# Nanobody substitutions at the ClpS interface

The target was the bacterial ATP-dependent Clp protease adapter protein ClpS.

Target sequence: MSLNEPSIKQRTSSKVEKKEGYPPMYRVVLHNDDYTTMEFVVQILITVFGKSLEKASIIMLNIHKQGKGICGSYTREVAETKVNTVHHLAREQGFPLKSTMEKE

Starting nanobody, numbered sequentially along the chain: QVQLVESGGGMVQPGGSLRLSCAASGFTISSAIMSWVRRAPGKGPEWVSDILPIGGFTYYADSVKGRFTISRDNAKNTLYLQMNSLKPEDTALYYCVKINSRTIGGKYSWGQGTQVTVSS

All structures here were computed rather than measured, so every effect on binding is a prediction.

## 1. G105→D

In the nanobody's CDR3 loop, the backbone of G105 hydrogen-bonded to target N32 and to the backbone of target D33. Aspartate here was predicted to weaken binding greatly relative to the starting design. No reliable binding pose emerged. A side chain may have crowded this close backbone approach, while bringing negative charge near target D33 and D34.

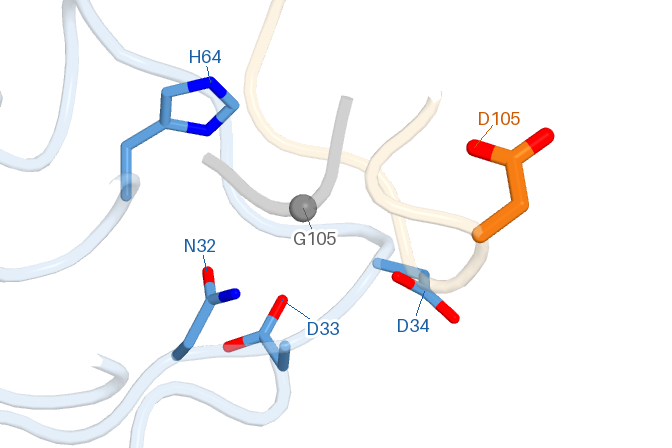
G105→D laid onto the earlier pose, with the old residue in gray, the new side chain in orange and target N32, D33, D34 and H64 in blue. Here and below, any dashes link polar atoms that lie close in one sampled model; the discussion ignores those that don't recur across predictions.

## 2. I104→N

CDR3 residue I104 nestled among target N32, D33, T36, M38 and V41, its backbone hydrogen-bonded to target T36 and H64. The asparagine design was a far poorer predicted binder and could not be placed with confidence. Although similar in size, a polar amide probably suited the methionine and valine surface badly.

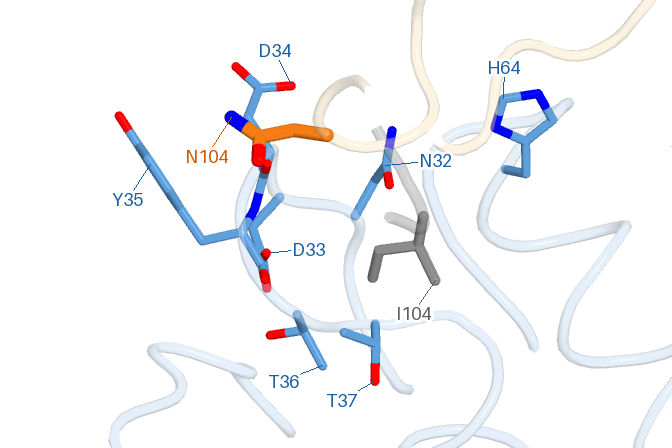
I104→N on the earlier pose, with target N32 through T37 and H64.

## 3. D50→S

D50, in CDR2, lay against target L61 and formed a salt bridge with target K65. The predicted effect of serine was strongly negative. The modelled complex was too uncertain to inspect, but loss of the charge pair was a plausible cause.

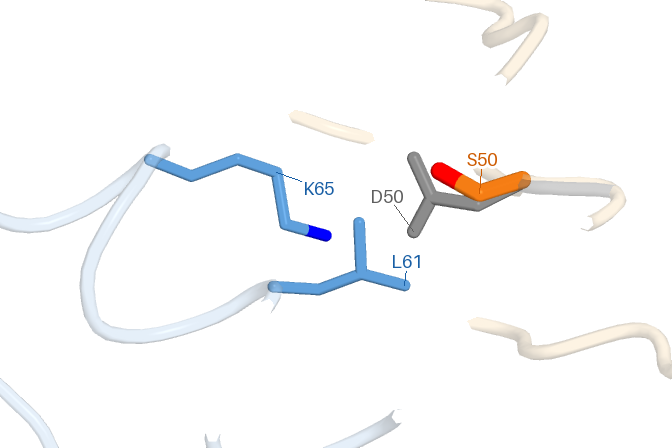
D50→S on the earlier pose, beside target L61 and K65.

## 4. G106→S

G106 of CDR3 only grazed target H64. Serine left predicted binding essentially unchanged and was not retained. It hydrogen-bonded to target N32 and the H64 backbone, but its neighbours rearranged: binder G105 exchanged its bond to target N32 for one to H64, and binder Y108 gave up its earlier H64 contacts for a bond to that residue's backbone. The gains and losses may have cancelled.

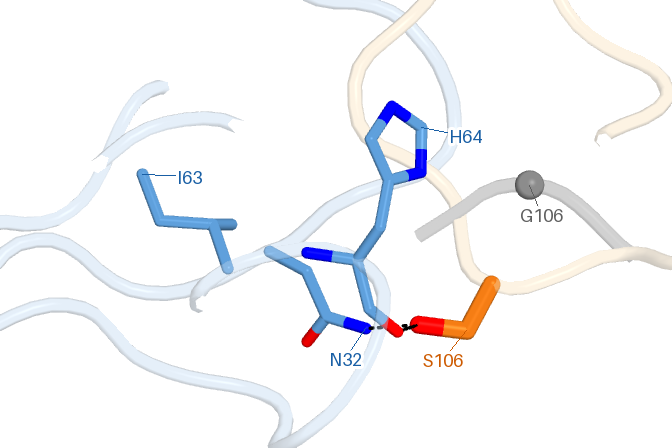
G106→S, with the old binder laid onto the new pose, near target N32, I63 and H64.

## 5. L52→I + F57→S + I104→S

In CDR2, L52 touched target L61 and F57 rested on target L53 and E54, while CDR3 residue I104 occupied the site around target M38 and V41. Together, the substitutions were predicted to weaken binding severely, and no dependable pose was found. The serines removed much nonpolar surface, a likely cost, although this design could not separate the individual effects.

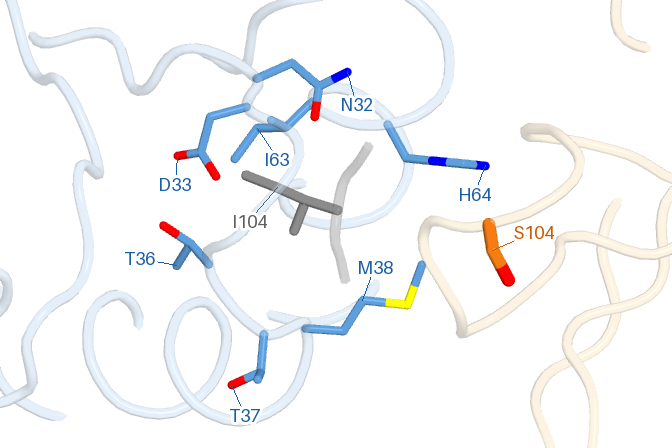
I104→S on the earlier pose, among target residues including N32, T36, M38 and H64.

## 6. Y108→E

CDR3 residue Y108 leaned against target H64 and hydrogen-bonded to it. With glutamate, the nanobody was a far better predicted binder and became the running best. E108 kept a hydrogen bond to target H64 without the ring's packing. Its negative charge may have suited the surroundings of target H64 and K65, although it formed no modelled salt bridge.

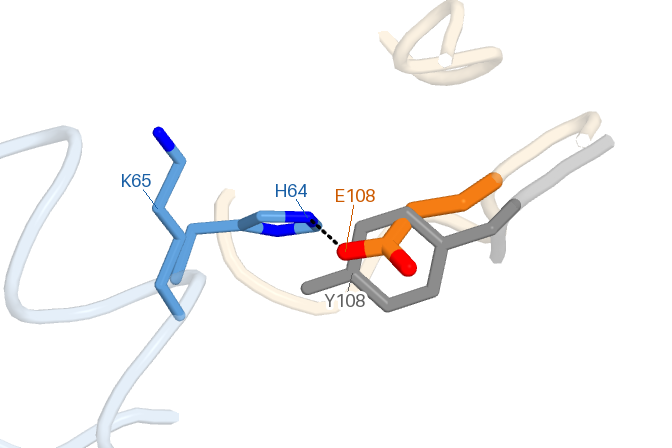
Y108→E beside target H64 and K65.

## 7. D50→N + F57→L + G106→F

Binder D50 paired with target K65 and touched L61, binder F57 met target L53 and E54, and binder G106 brushed target H64. The combined predicted effect was strongly negative, with no trustworthy placement on ClpS. Neutralizing position 50 could account for this, as in design 3, but the bulky phenylalanine or the leucine may also have contributed.

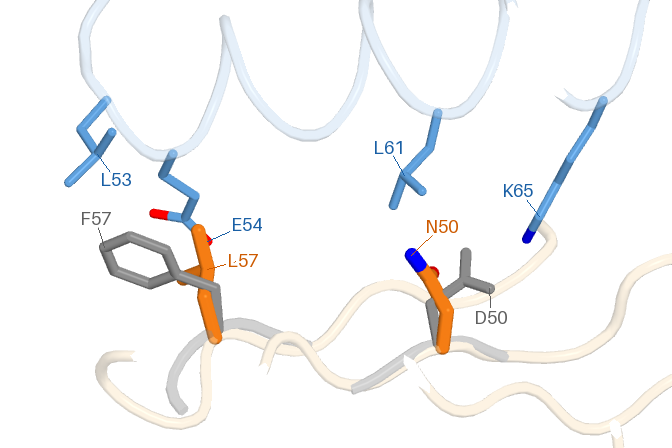
F57→L + D50→N on the earlier pose, with target L53, E54, L61 and K65.

## 8. I33→V + R102→H + T103→F

CDR1 residue I33 contacted target M38 and L61. In CDR3, R102 shared a backbone hydrogen bond with target M38, while T103 lay along target D34, Y35 and T36 and bonded to the D34 backbone. This design was a much poorer predicted binder than the running best.

Binder V33 reached target L61 but not M38, and binder H102 preserved the backbone bond. Binder F103 touched target D34, Y35 and T37 without threonine's hydrogen bond. Either loss could have mattered, but no substitution was tested alone.

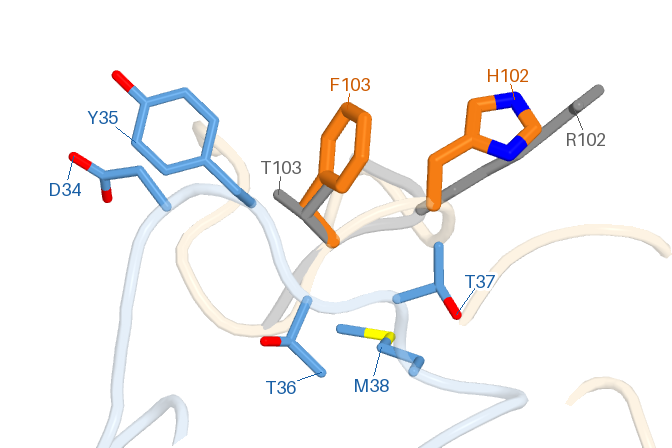
T103→F + R102→H along target D34 through M38.

## 9. I104→H

In the running best, binder I104 held its original contacts and also reached target I63. Histidine was predicted to weaken binding sharply, and the pose became uncertain. A flat, polar ring was probably a poor match for a site that accommodated a branched hydrocarbon.

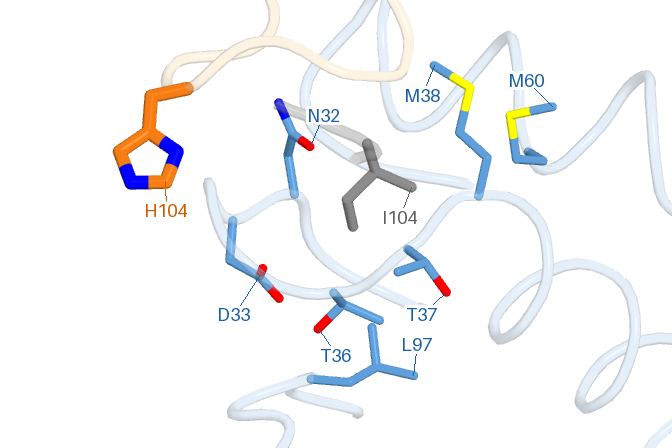
I104→H on the earlier pose, with target residues including T36, M38, M60 and L97.

## 10. G106→A

Binder G106 had only marginal contact with target H64. Adding a methyl group had a negative predicted effect. The alanine skimmed target M38 and H64, while binder T103 lost its packing against target T36. The loop may have shifted without gaining a useful contact in return.

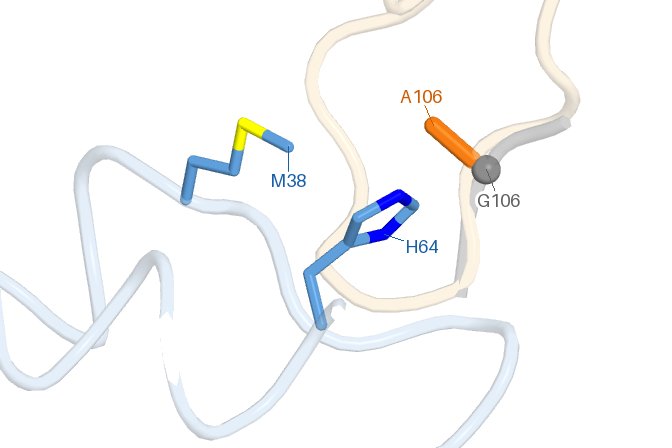
G106→A near target M38 and H64.

## 11. I99→S

I99, in CDR3, pressed against target H64. Serine made the design a far poorer predicted binder. The shorter side chain scarcely reached target M38 and H64, suggesting that isoleucine's nonpolar bulk had supported this part of the interface.

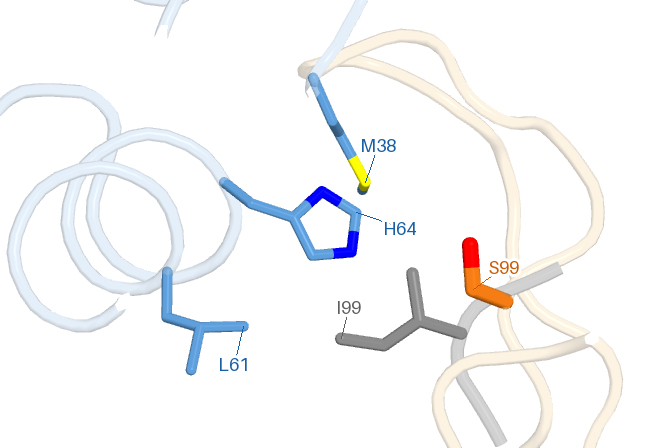
I99→S with target M38, L61 and H64.

## 12. E108→H

Binder E108, carried forward from design 6, hydrogen-bonded to target H64. Replacing it with histidine was predicted to weaken binding. H108 kept a hydrogen bond and added packing against target H64, much like the original tyrosine. The contacts therefore did not explain the decline, which may have reflected the lost negative charge.

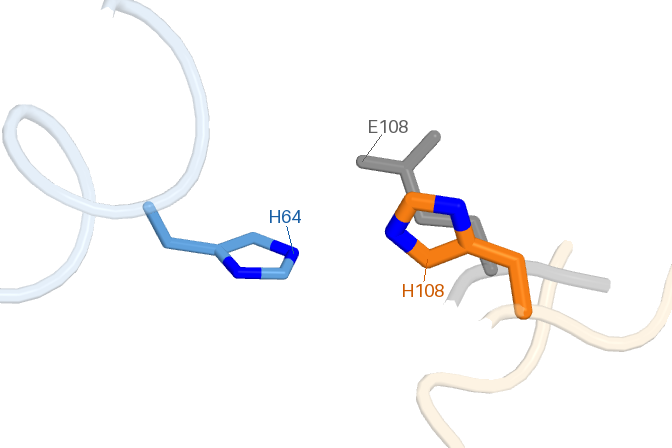
E108→H beside target H64.

## 13. E108→L

The same binder glutamate, bonded to target H64, was next exchanged for leucine. The predicted effect was large and negative. Leucine made only glancing contact with that histidine. It offered neither charge nor a side-chain hydrogen bond, which may explain a steeper decline than in design 12.

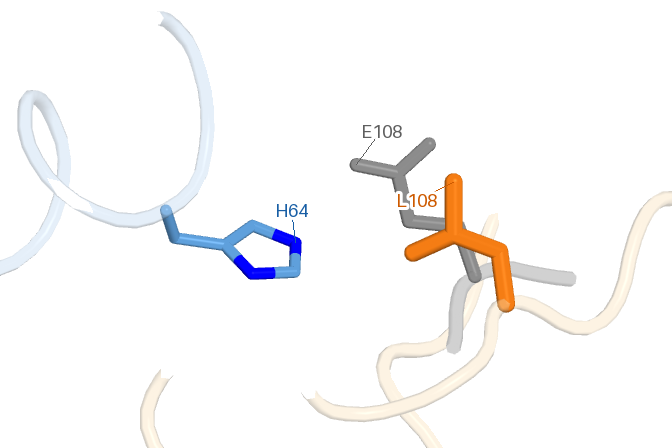
E108→L beside target H64.

## 14. I104→S

Binder I104, whose partners included target M38, V41 and I63, was now changed to serine alone. The result was a far poorer predicted binder with no credible pose. Serine presumably left the hydrophobic site unfilled, so this substitution could have been enough to produce the outcome of design 5.

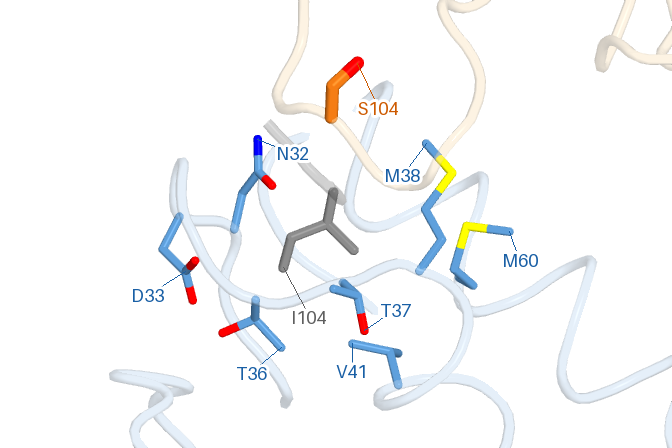
I104→S on the earlier pose, with target residues including T36, M38, V41 and M60.

## 15. I104→M

Methionine replaced binder I104 in the same site, against target M38, V41 and I63. It was predicted to weaken binding, though less than the polar replacements had. M104 retained those partners and the backbone bonds, and extended its packing to target T37, M60 and H64. Its backbone also bonded to target N32, but binder G105 lost its own bond there, and binder T103 no longer rested on target D34 and T36. The longer chain apparently suited the site's chemistry while disturbing the adjoining loop.

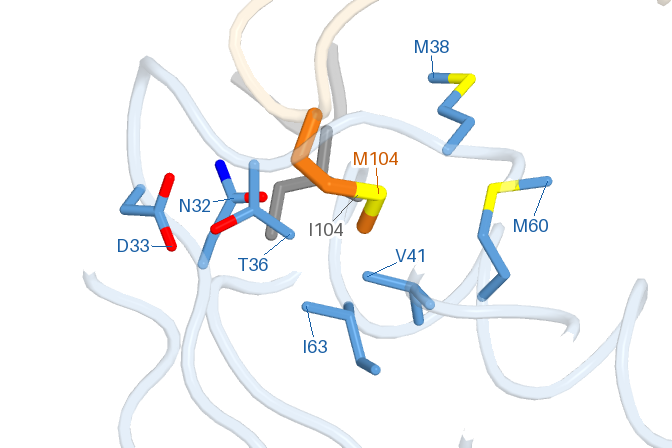
I104→M among target residues including N32, T36, M38, V41, M60 and I63.

## 16. G55→R

G55, in CDR2, had no persistent contact with ClpS. Arginine was predicted to strengthen binding and joined E108 in the running best. R55 lay against target L53 without forming a salt bridge, so the benefit may have come from the hydrocarbon portion of its long side chain.

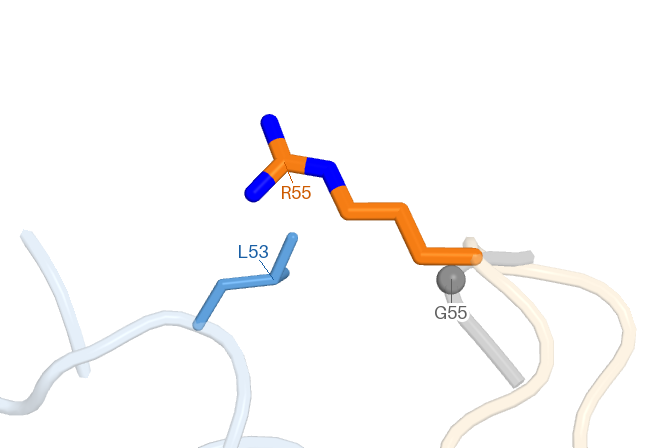
G55→R beside target L53.

## 17. I54→P + F57→L + G106→A

In CDR2, I54 contacted target L53 and F57 contacted target L53 and E54, while binder G106 lightly met target H64. The predicted effect was positive, and all three substitutions were kept.

Neither P54 nor L57 held a lasting target contact. Binder Y59 gained packing against target S57, whereas binder L52 lost it with target L61, and binder T103 with target D34 and T36. These contacts did not explain the improvement. Proline might have stiffened CDR2 favorably, but no single substitution could be credited, and G106→A alone had been unfavorable in design 10.

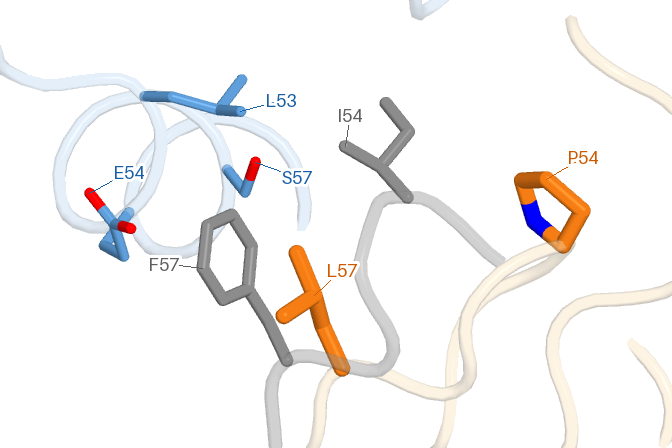
F57→L + I54→P with target L53, E54 and S57.

## The resulting interface

Design 17 was the best overall, carrying I54→P + G55→R + F57→L + G106→A + Y108→E. It was a far better predicted binder than the starting nanobody, and its interface was modelled with confidence.

Final sequence: QVQLVESGGGMVQPGGSLRLSCAASGFTISSAIMSWVRRAPGKGPEWVSDILPPRGLTYYADSVKGRFTISRDNAKNTLYLQMNSLKPEDTALYYCVKINSRTIGAKESWGQGTQVTVSS

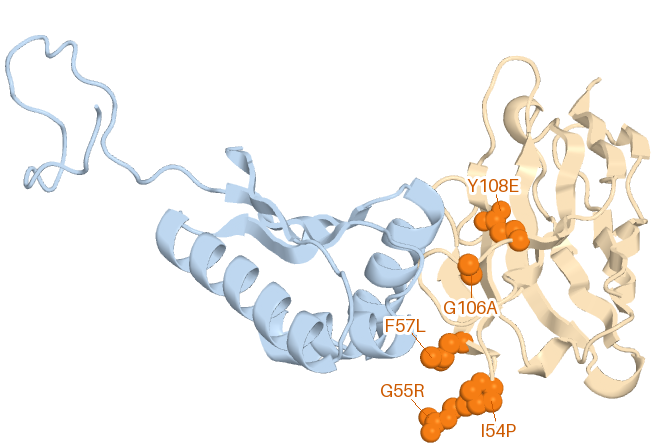
The whole final complex, with the target in pale blue, the binder in pale orange and side chains that differ from the start as orange spheres.

Against ClpS, the predictions favored a CDR3 that placed isoleucine 104 among target M38, V41 and I63, with the backbone of binder residues 102, 104 and 105 hydrogen-bonded to the target. They also favored glycine at binder position 105, and nonpolar bulk at 99 with glutamate at 108 to engage target H64. Along the target helix, binder D50 paired with target K65, which also met framework W47, while binder I33 and Y59 covered target L61. These last three binder residues were never changed in isolation.

Binder positions 54, 55 and 57 allowed more variation, with arginine favored at 55 even though its contact did not persist in the final model. Small residues appeared tolerable at 106, depending on context. The changes to avoid, by these predictions, were polar or longer side chains at 104, aspartate at 105, a small polar residue at 99, and loss of the acidic group at 50 or 108.